# Editing a nanobody against a Mytilus HEPN domain protein

A helix-borne tryptophan marked the binding site on the target, a DZIP3-like HEPN domain-containing protein from Mytilus. The binder was a 122-residue nanobody. Every structure and effect on binding described here was computed rather than measured.

Target sequence: MAEGSSTESLFPTSSRTNFVRLGLVAEKELPNLLREILLKKEPPDLLEDHLHKNNFLTRIFNEREWEIIKNASTNQYSDFDIPLMYKIIRNLKLVHAPAGEWHNKIPPVGCDTGVGDDVQRIRWIWNDIIYMYRENVNLTDAELQNYFSFLHDIARRLEHFLEKPKQLVQIFKTIQTCQIDQEMEQRCLSWLKDLNESEKALNTGDVHRDYTGINNLEEPADLNLAEEAR

Starting nanobody: EVQLQASGGGLVQAGGSLRLSCAASGSDSYILAMAWYRQSPGKERELVAKSFFLATKYADSVKGRFTISNDAAKNTVDLQMNSLKPEDTAVYYCNALLGYEDPVDEEPGDVWGQGTQVTVSS

Predicted starting complex, target first:
């Protein structure tokens, strides 16, 4: 009854399993969704040239990101992460912007069903997974179901956009219900831990600026570049 | 930059209820999470509740009594406080965790609202 912090390791067993399911989504499946959108809308061998045609676009990517961008034609975006693909999709206007715009202060919920809305949802869900893990959230079964409800709807809509019927939704259904063994759990939780530690190591100041949204006392840029790029 | 305006504090008898509201306005930064913290005299500021996109976190001392909720249309986060106890007396602060913006060399940061006093009398 008194299950609190006094007798427990880092997470309750059910919360750990719930994080493993979302971790698998964040590690592989969400990036794959953005990668498929990117592949459909932006030929990899044209990416670098398209980005260099605008001085603004050349400045929004750092040196590490440019090294990854240069490999796009070689590896078909296989080493691109969510923050990089999101930034490219948004700034090259590869899809119509979300109904609430790219800089909406609250994540898109409800009936907006454009591809841009789903790109925005993918970015937010990816951030949430990382941030909730970092914050030791006790992720309930009901909350897990809510995340998968959004993921199922996103996948269904993207099957139509990407012309891949019945391929994407089943992946998320499988992750939601599959047996999670100890090896899978350990690998996924280690990945979440390593990602959060790696993001901290890249920080200037006291907190890494990453796309999980975990931050520090450094002030963010107050610039609405995505609205101008629309 | 994002600005947070907190309201709804006051004096209430033990067992009563209050609803705090925090409105976000200002810059184009997006908000990844919103939270309420509180600080009693002589103590450090502590988390009361934090709202993520589809999940929440509560301090053990308020679980079951307090409910955090978002209203995306109004860009607000509310804290419904029920069954208030004298130990809930504190200054309550809302907080927003900002996400990355372009250009990405700027770090996301916490933004804090002004505190609002909640006093629970016995």
């Amino acid at each position: 009854m008194a299950e609190g912090s006094s007798t427990e390791s880092l997470f309750p067993t059910s919360s750990r399993t719930n994080f493993v399911r979302l971790g698998l989504v964040a590690e592989k499946e969400l990036p794959n969704l953005l990668r498929e959108i990117l592949l459909k809308k932006e030929p990899p061998d044209l990416l670098e040239d398209h980005l260099h045609k605008n001085n603004f676009l050349t400045r929004i990517f750092n040196e590490r990101e440019w090294e990854i961008i240069k490999n796009a034609s070689t590896n078909q975006y296989s080493d691109f992460d969510i923050p990089l693909m999101y930034k490219i999709i948004r700034n090259l206007k590869l899809v119509h912007a979300p109904a609430g715009e790219w800089h909406n202060k609250i994540p898109p919920v409800g009936c907006d069903t454009g591809v841009g809305d789903d790109v925005q949802r993918i970015r937010w869900i990816w951030n949430d997974i990382i941030y909730m893990y970092r914050e030791n959230v006790n992720l309930t079964d009901a909350e897990l179901q809510n995340y998968f409800s959004f993921l199922h709807d996103i996948a269904r809509r993207l099957e139509h956009f990407l012309e891949k019927p019945k391929q994407l939704v089943q992946i998320f259904k499988t992750i939601q219900t599959c047996q999670i063994d100890q090896e899978m759990e350990q690998r996924c939780l280690s990945w979440l831990k390593d990602l959060n530690e790696s993001e901290k190591a890249l920080n200037t100041g006291d907190v890494h600026r990453d796309y999980t949204g975990i931050n520090n006392l450094e002030e963010p840029a107050d610039l609405n570049l995505a609205e101008e790029a629309r | 930059e994002v600005q947070l305006q907190a309201s709804g504090g006051g004096l209430v008898q033990a067992g009563g209820s209050l609803r705090l509201s925090c409105a976000a306005s200002g810059s184009d930064s997006y908000i990844l999470a919103m939270a309420w913290y509180r600080q009693s005299p002589g103590k450090e500021r502590e988390l009361v509740a934090k709202s993520f996109f589809l999940a929440t976190k509560y301090a053990d001392s308020v679980k079951g009594r307090f409910t955090i909720s978002n209203d995306a249309a109004k860009n607000t986060v509310d804290l419904q406080m029920n069954s208030l106890k004298p130990e809930d007396t504190a200054v309550y602060y809302c907080n927003a965790l900002l996400g990355y913006e372009d250009p990405v060399d700027e770090e996301p940061g916490d933004v804090w609202g002004q505190g609002t006093q909640v006093t629970v009398s016995s």

Numbering is sequential along each chain and follows no antibody scheme. Initially, CDR1 lay against that tryptophan, target W124, and target K105. CDR2 covered target Y131, M132, Y147 and F150, while CDR3 reached target K87 and R90. Each mutant was made from the parent, the best design at that point.

## S29T, F52R and D102R

Taking on S29T, F52R and D102R brought a large predicted loss of binding. No reliable pose emerged to explain it. Binder F52 had rested against target Y131, M132, E135 and V137, and binder D102 had paired with target R90, so the arginines plausibly put charge on a largely nonpolar patch and beside a like charge.

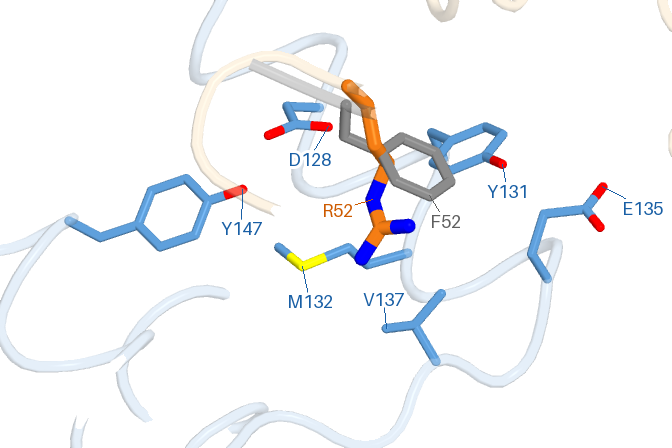
Binder F52R near target Y131, M132 and E135, with the old side chain gray, the new one orange and target residues blue. These views use one predicted model apiece and draw its polar contacts as dashes; the text goes by what most predictions agree on, which may be fewer bonds.

## T56L and D102H

The computed outcome of T56L and D102H was a complex of about unchanged stability, and the parent stayed. Binder L56 kept the backbone hydrogen bond to target E143, which needs no particular side chain. Binder H102 lost the links to target R90 and N91, perhaps offset by binder Y100 meeting target H208.

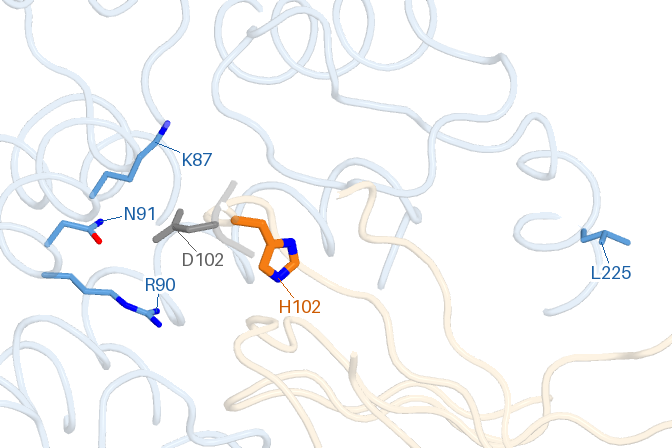
Binder D102H near target K87, R90 and N91.

## S29W and F52H

Predicted binding strength for the S29W, F52H mutant was lower than for the parent. Binder position 29 still only grazed target K105. The smaller, more polar H52 lost target E135, while binder F53 lost target I125 and D128, suggesting a less well seated CDR2.

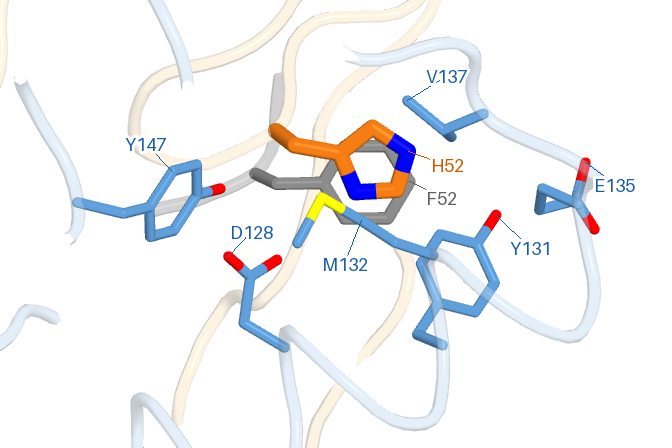
Binder F52H near target Y131, M132, E135 and V137.

## Y30W and V104P

The Y30W, V104P mutant was predicted to bind better and became the parent. Binder W30 kept target W124 and traded K105 for Y86; its broader ring may suit these aromatic neighbors. Binder position 104 moved from target K87 to R209. Neither edit was tested alone.

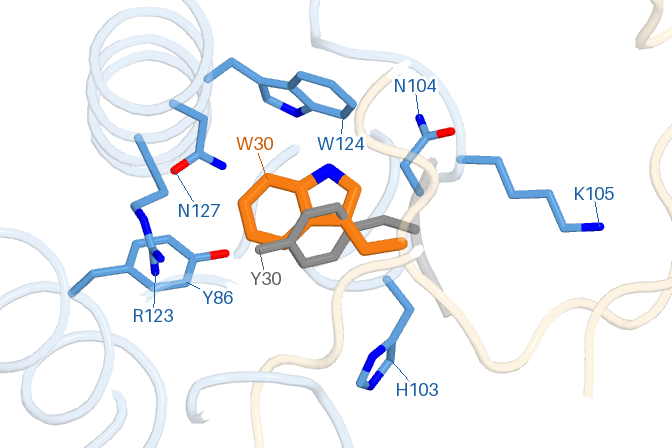
Binder Y30W near target Y86, K105 and W124.

## L54Y, G99A and Y100F

With L54Y, G99A and Y100F, the binder was modelled to hold the target more loosely. Binder Y54 still met target Y147 and F150, but its backbone hydrogen bond moved from target D128 to Y147, as though the larger ring had displaced the loop. Binder positions 99 and 100 made little contact before or after.

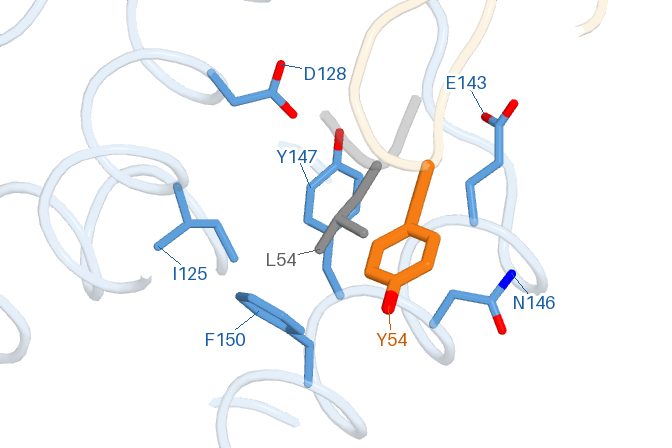
Binder L54Y near target D128, Y147 and F150.

## P108V

Applied to the parent, P108V favored predicted binding and was carried forward. The proline had made no lasting contact, whereas valine settled against target N203. As the pose shifted, binder D28 and W30 gained target K105, although CDR2 lost some contacts. The benefit may have come from the new packing, a freer backbone or both.

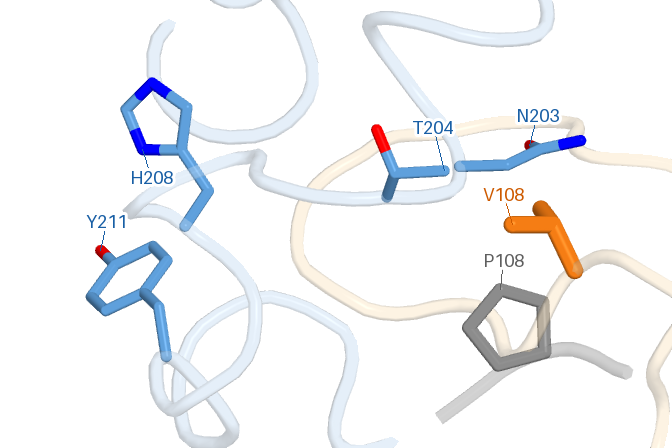
Binder P108V near target N203, H208 and Y211.

## L54D and P104G

Adopting L54D and P104G led to a steep loss of predicted binding, with no dependable pose. Binder L54 had nestled among target I125, Y147 and F150, where burying a carboxylate would probably be costly. Binder P104 had only brushed target H208 and R209, though glycine may have slackened CDR3.

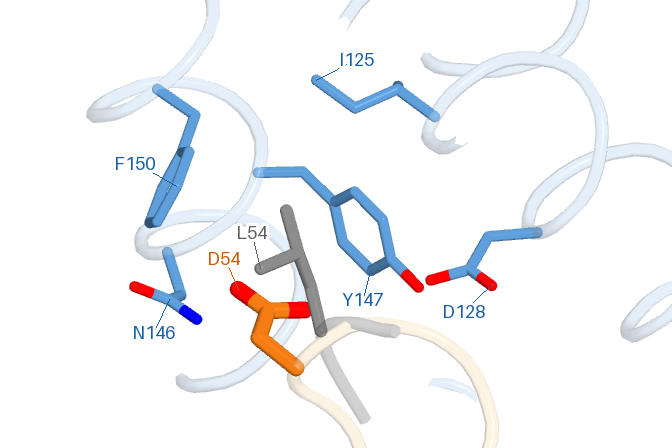
Binder L54D, laid onto the parent's pose, near target I125, Y147 and F150.

## D28T, L32F and F52G

Together, D28T, L32F and F52G greatly destabilized the modelled complex. Glycine removed the binder ring that had covered target Y131 and M132, and binder T28 lost the backbone hydrogen bond to target K105. Binder F32 reached target W124 while binder W30 lost it, suggesting competition for that surface.

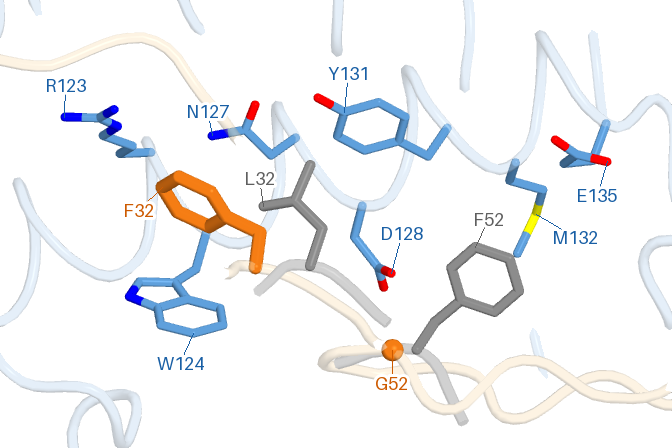
Binder L32F and F52G near target W124, N127, Y131 and M132.

## K50Y and Y100F

Computed binding strength for the K50Y, Y100F mutant fell far below the parent's. Binder Y50 still hydrogen-bonded to target E135 but could not replace the lysine's salt bridge. Binder position 100 left target E199 and L202 and merely skimmed I214 and N215. Either loss could have mattered.

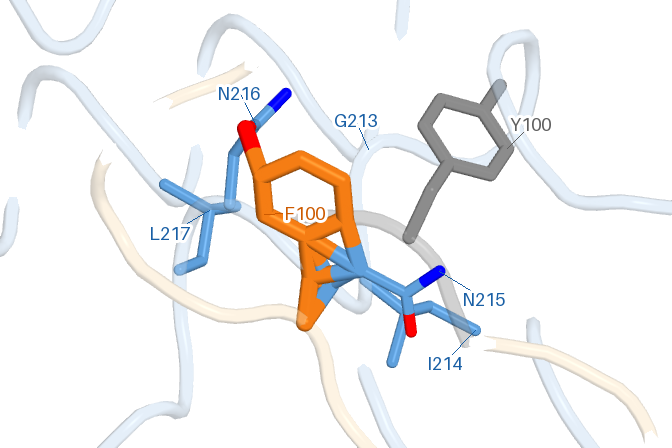
Binder Y100F near target I214 and N215, with the parent laid onto the new pose.

## L54N, L97V and Y100H

The L54N, L97V, Y100H mutant was expected to bind much worse. Binder N54 hydrogen-bonded to the backbone of target E143 but gave up target I125, D128 and F150, probably a poor exchange. Binder V97 retained target Y131, and binder H100 moved to target Y211.

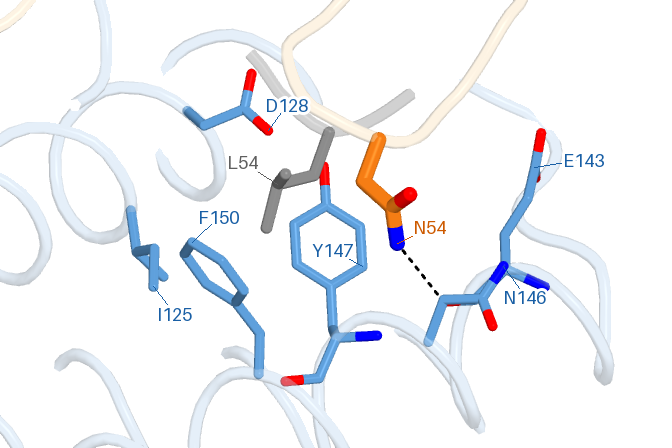
Binder L54N near target I125, E143, Y147 and F150.

## L54F and Y100R

On this binder, L54F and Y100R gave a far looser predicted hold. Like tyrosine earlier, binder F54 lacked the backbone hydrogen bond to target D128, and it lost target I125 too, hinting that shape mattered alongside hydrophobicity. Binder R100 ended up near target R209, a likely source of repulsion.

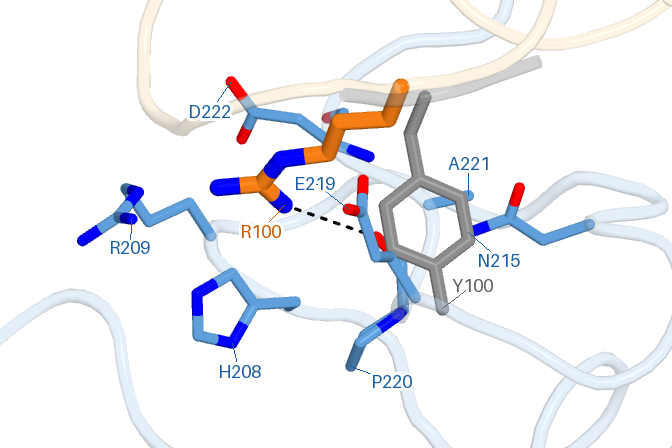
Binder Y100R near target H208 and R209, with the parent laid onto the new pose.

## D102R

Applied alone to the parent, D102R disfavored computed binding. The binder's aspartate had lain against target K87 and formed a salt bridge with target R90. Arginine paired with target D81 instead, and binder D28 and W30 lost target K105 as the pose moved. The new pairing apparently did not repay those losses.

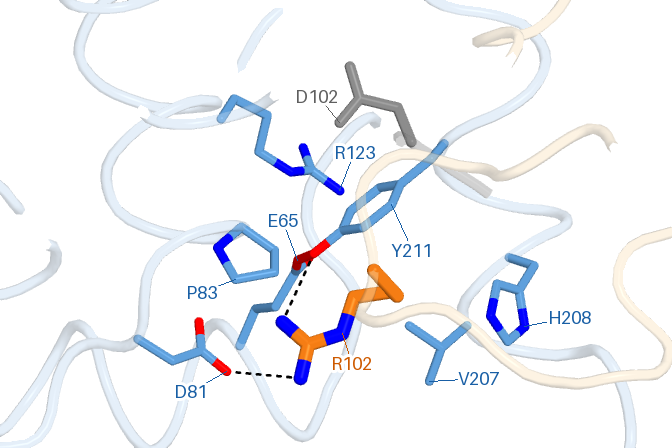
Binder D102R near target E65, D81 and P83, with the parent laid onto the new pose.

## L54Y, V108I and G109T

Taking on L54Y, V108I and G109T resulted in a large predicted loss of binding. The mutant could not be placed reliably, leaving no new contacts to interpret. All three edits added bulk, which may have crowded target I125, Y147 and F150 at binder position 54, or target N203 at the other two.

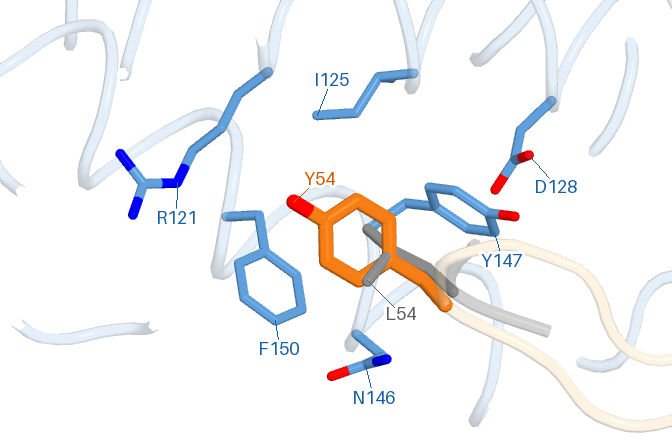
Binder L54Y near target I125, Y147 and F150.

## S29A, F53W and D102R

The predicted outcome of S29A, F53W and D102R was a more stable complex, and all three were carried forward. Binder W53 kept target P107, W124 and I125 and the backbone hydrogen bond to D128, while extending to target R121 and F150. Binder A29 stayed peripheral, and R102 gave up target K87 and R90. Since D102R alone had hurt, the larger ring seemed the likeliest contributor, though no mutant isolated it.

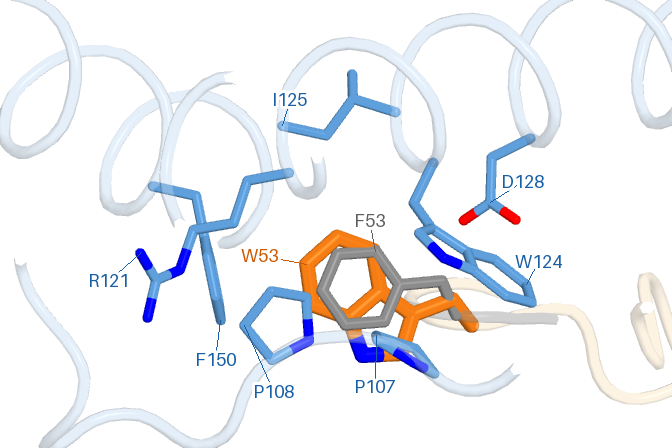
Binder F53W near target P107, R121, W124, I125 and F150.

## I31F and G99L

Predicted binding strength for the I31F, G99L mutant was higher than for the parent, which it replaced. The contacts did not explain the gain. Binder F31 only grazed target W124, as isoleucine had, and binder L99 lightly touched target R123 and Y131, while binder L97 lost Y131.

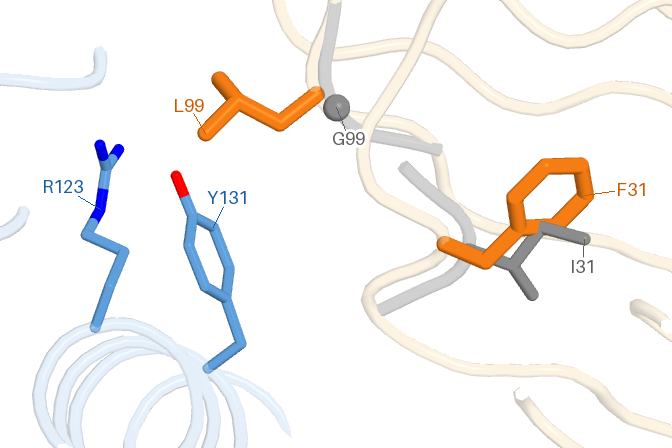
Binder I31F and G99L near target R123 and Y131.

## L99I and P104V

The L99I, P104V mutant was computed to bind worse. In the parent, binder P104 had come to lie against target I60, F61 and N62. Valine kept the backbone hydrogen bond to target K87 but lost that packing, suggesting that proline's ring fitted better. Binder position 99 remained marginal.

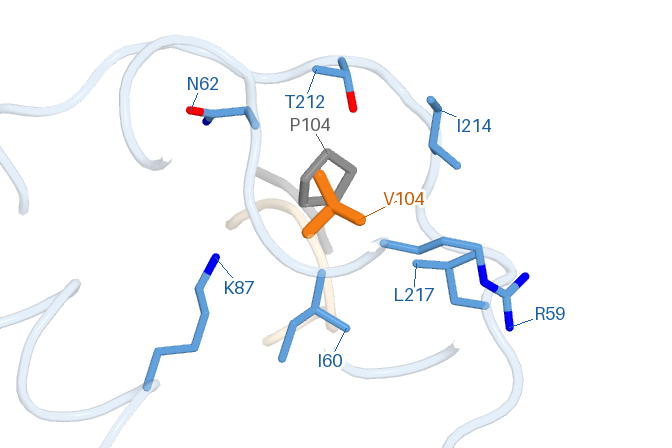
Binder P104V near target I60, N62 and K87.

## F52Y, A55S and L99T

With F52Y, A55S and L99T, the binder was predicted to hold the target more loosely. Binder Y52 lost target E135, perhaps because its hydroxyl fitted poorly, and binder T99 made no lasting contact. A new hydrogen bond from binder S55 to target E143 apparently did not compensate.

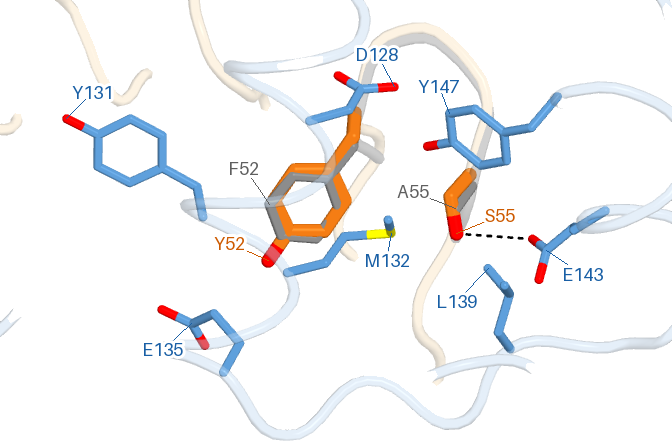
Binder F52Y and A55S near target Y131, E135, E143 and Y147.

## The resulting design and the target's preferences

The best design was the parent established by I31F and G99L. It carried S29A, Y30W, I31F, F53W, G99L, D102R, V104P and P108V, and was predicted to bind far better than the start, with a confidently modelled interface.

Final sequence: EVQLQASGGGLVQAGGSLRLSCAASGSDAWFLAMAWYRQSPGKERELVAKSFWLATKYADSVKGRFTISNDAAKNTVDLQMNSLKPEDTAVYYCNALLLYERPPDEEVGDVWGQGTQVTVSS

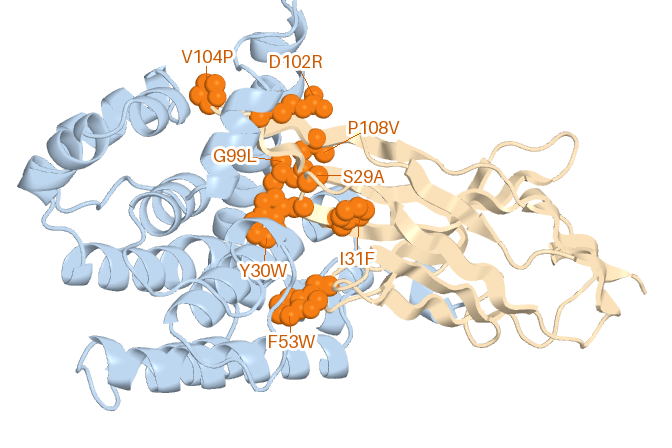
The whole final complex, with the target pale blue, the binder pale orange and side chains that differ from the start as orange spheres.

The predictions favored a hydrophobic CDR2 core: binder F52 against target Y131 and M132, W53 against target P107, W124 and I125, and L54 against target Y147 and F150. The backbones of the latter two hydrogen-bonded to target D128. Around that core, they favored a broad aromatic at binder position 30 beside target Y86 and W124, proline at 104 against target I60 to N62, and valine at 108 against target N203. Charges were complementary, with binder K50 pairing with target E135, binder E101 with target R90 and K105, and binder E106 with target R123.

The predictions disfavored every mutant that replaced binder F52 or L54, whether with a charged, polar or different aromatic side chain, and also the one that replaced K50, although each carried other edits too. They likewise disfavored D102R alone, despite its place in the final design. Overall, they favored keeping the CDR2 core seated and extending close-fitting nonpolar contact around it.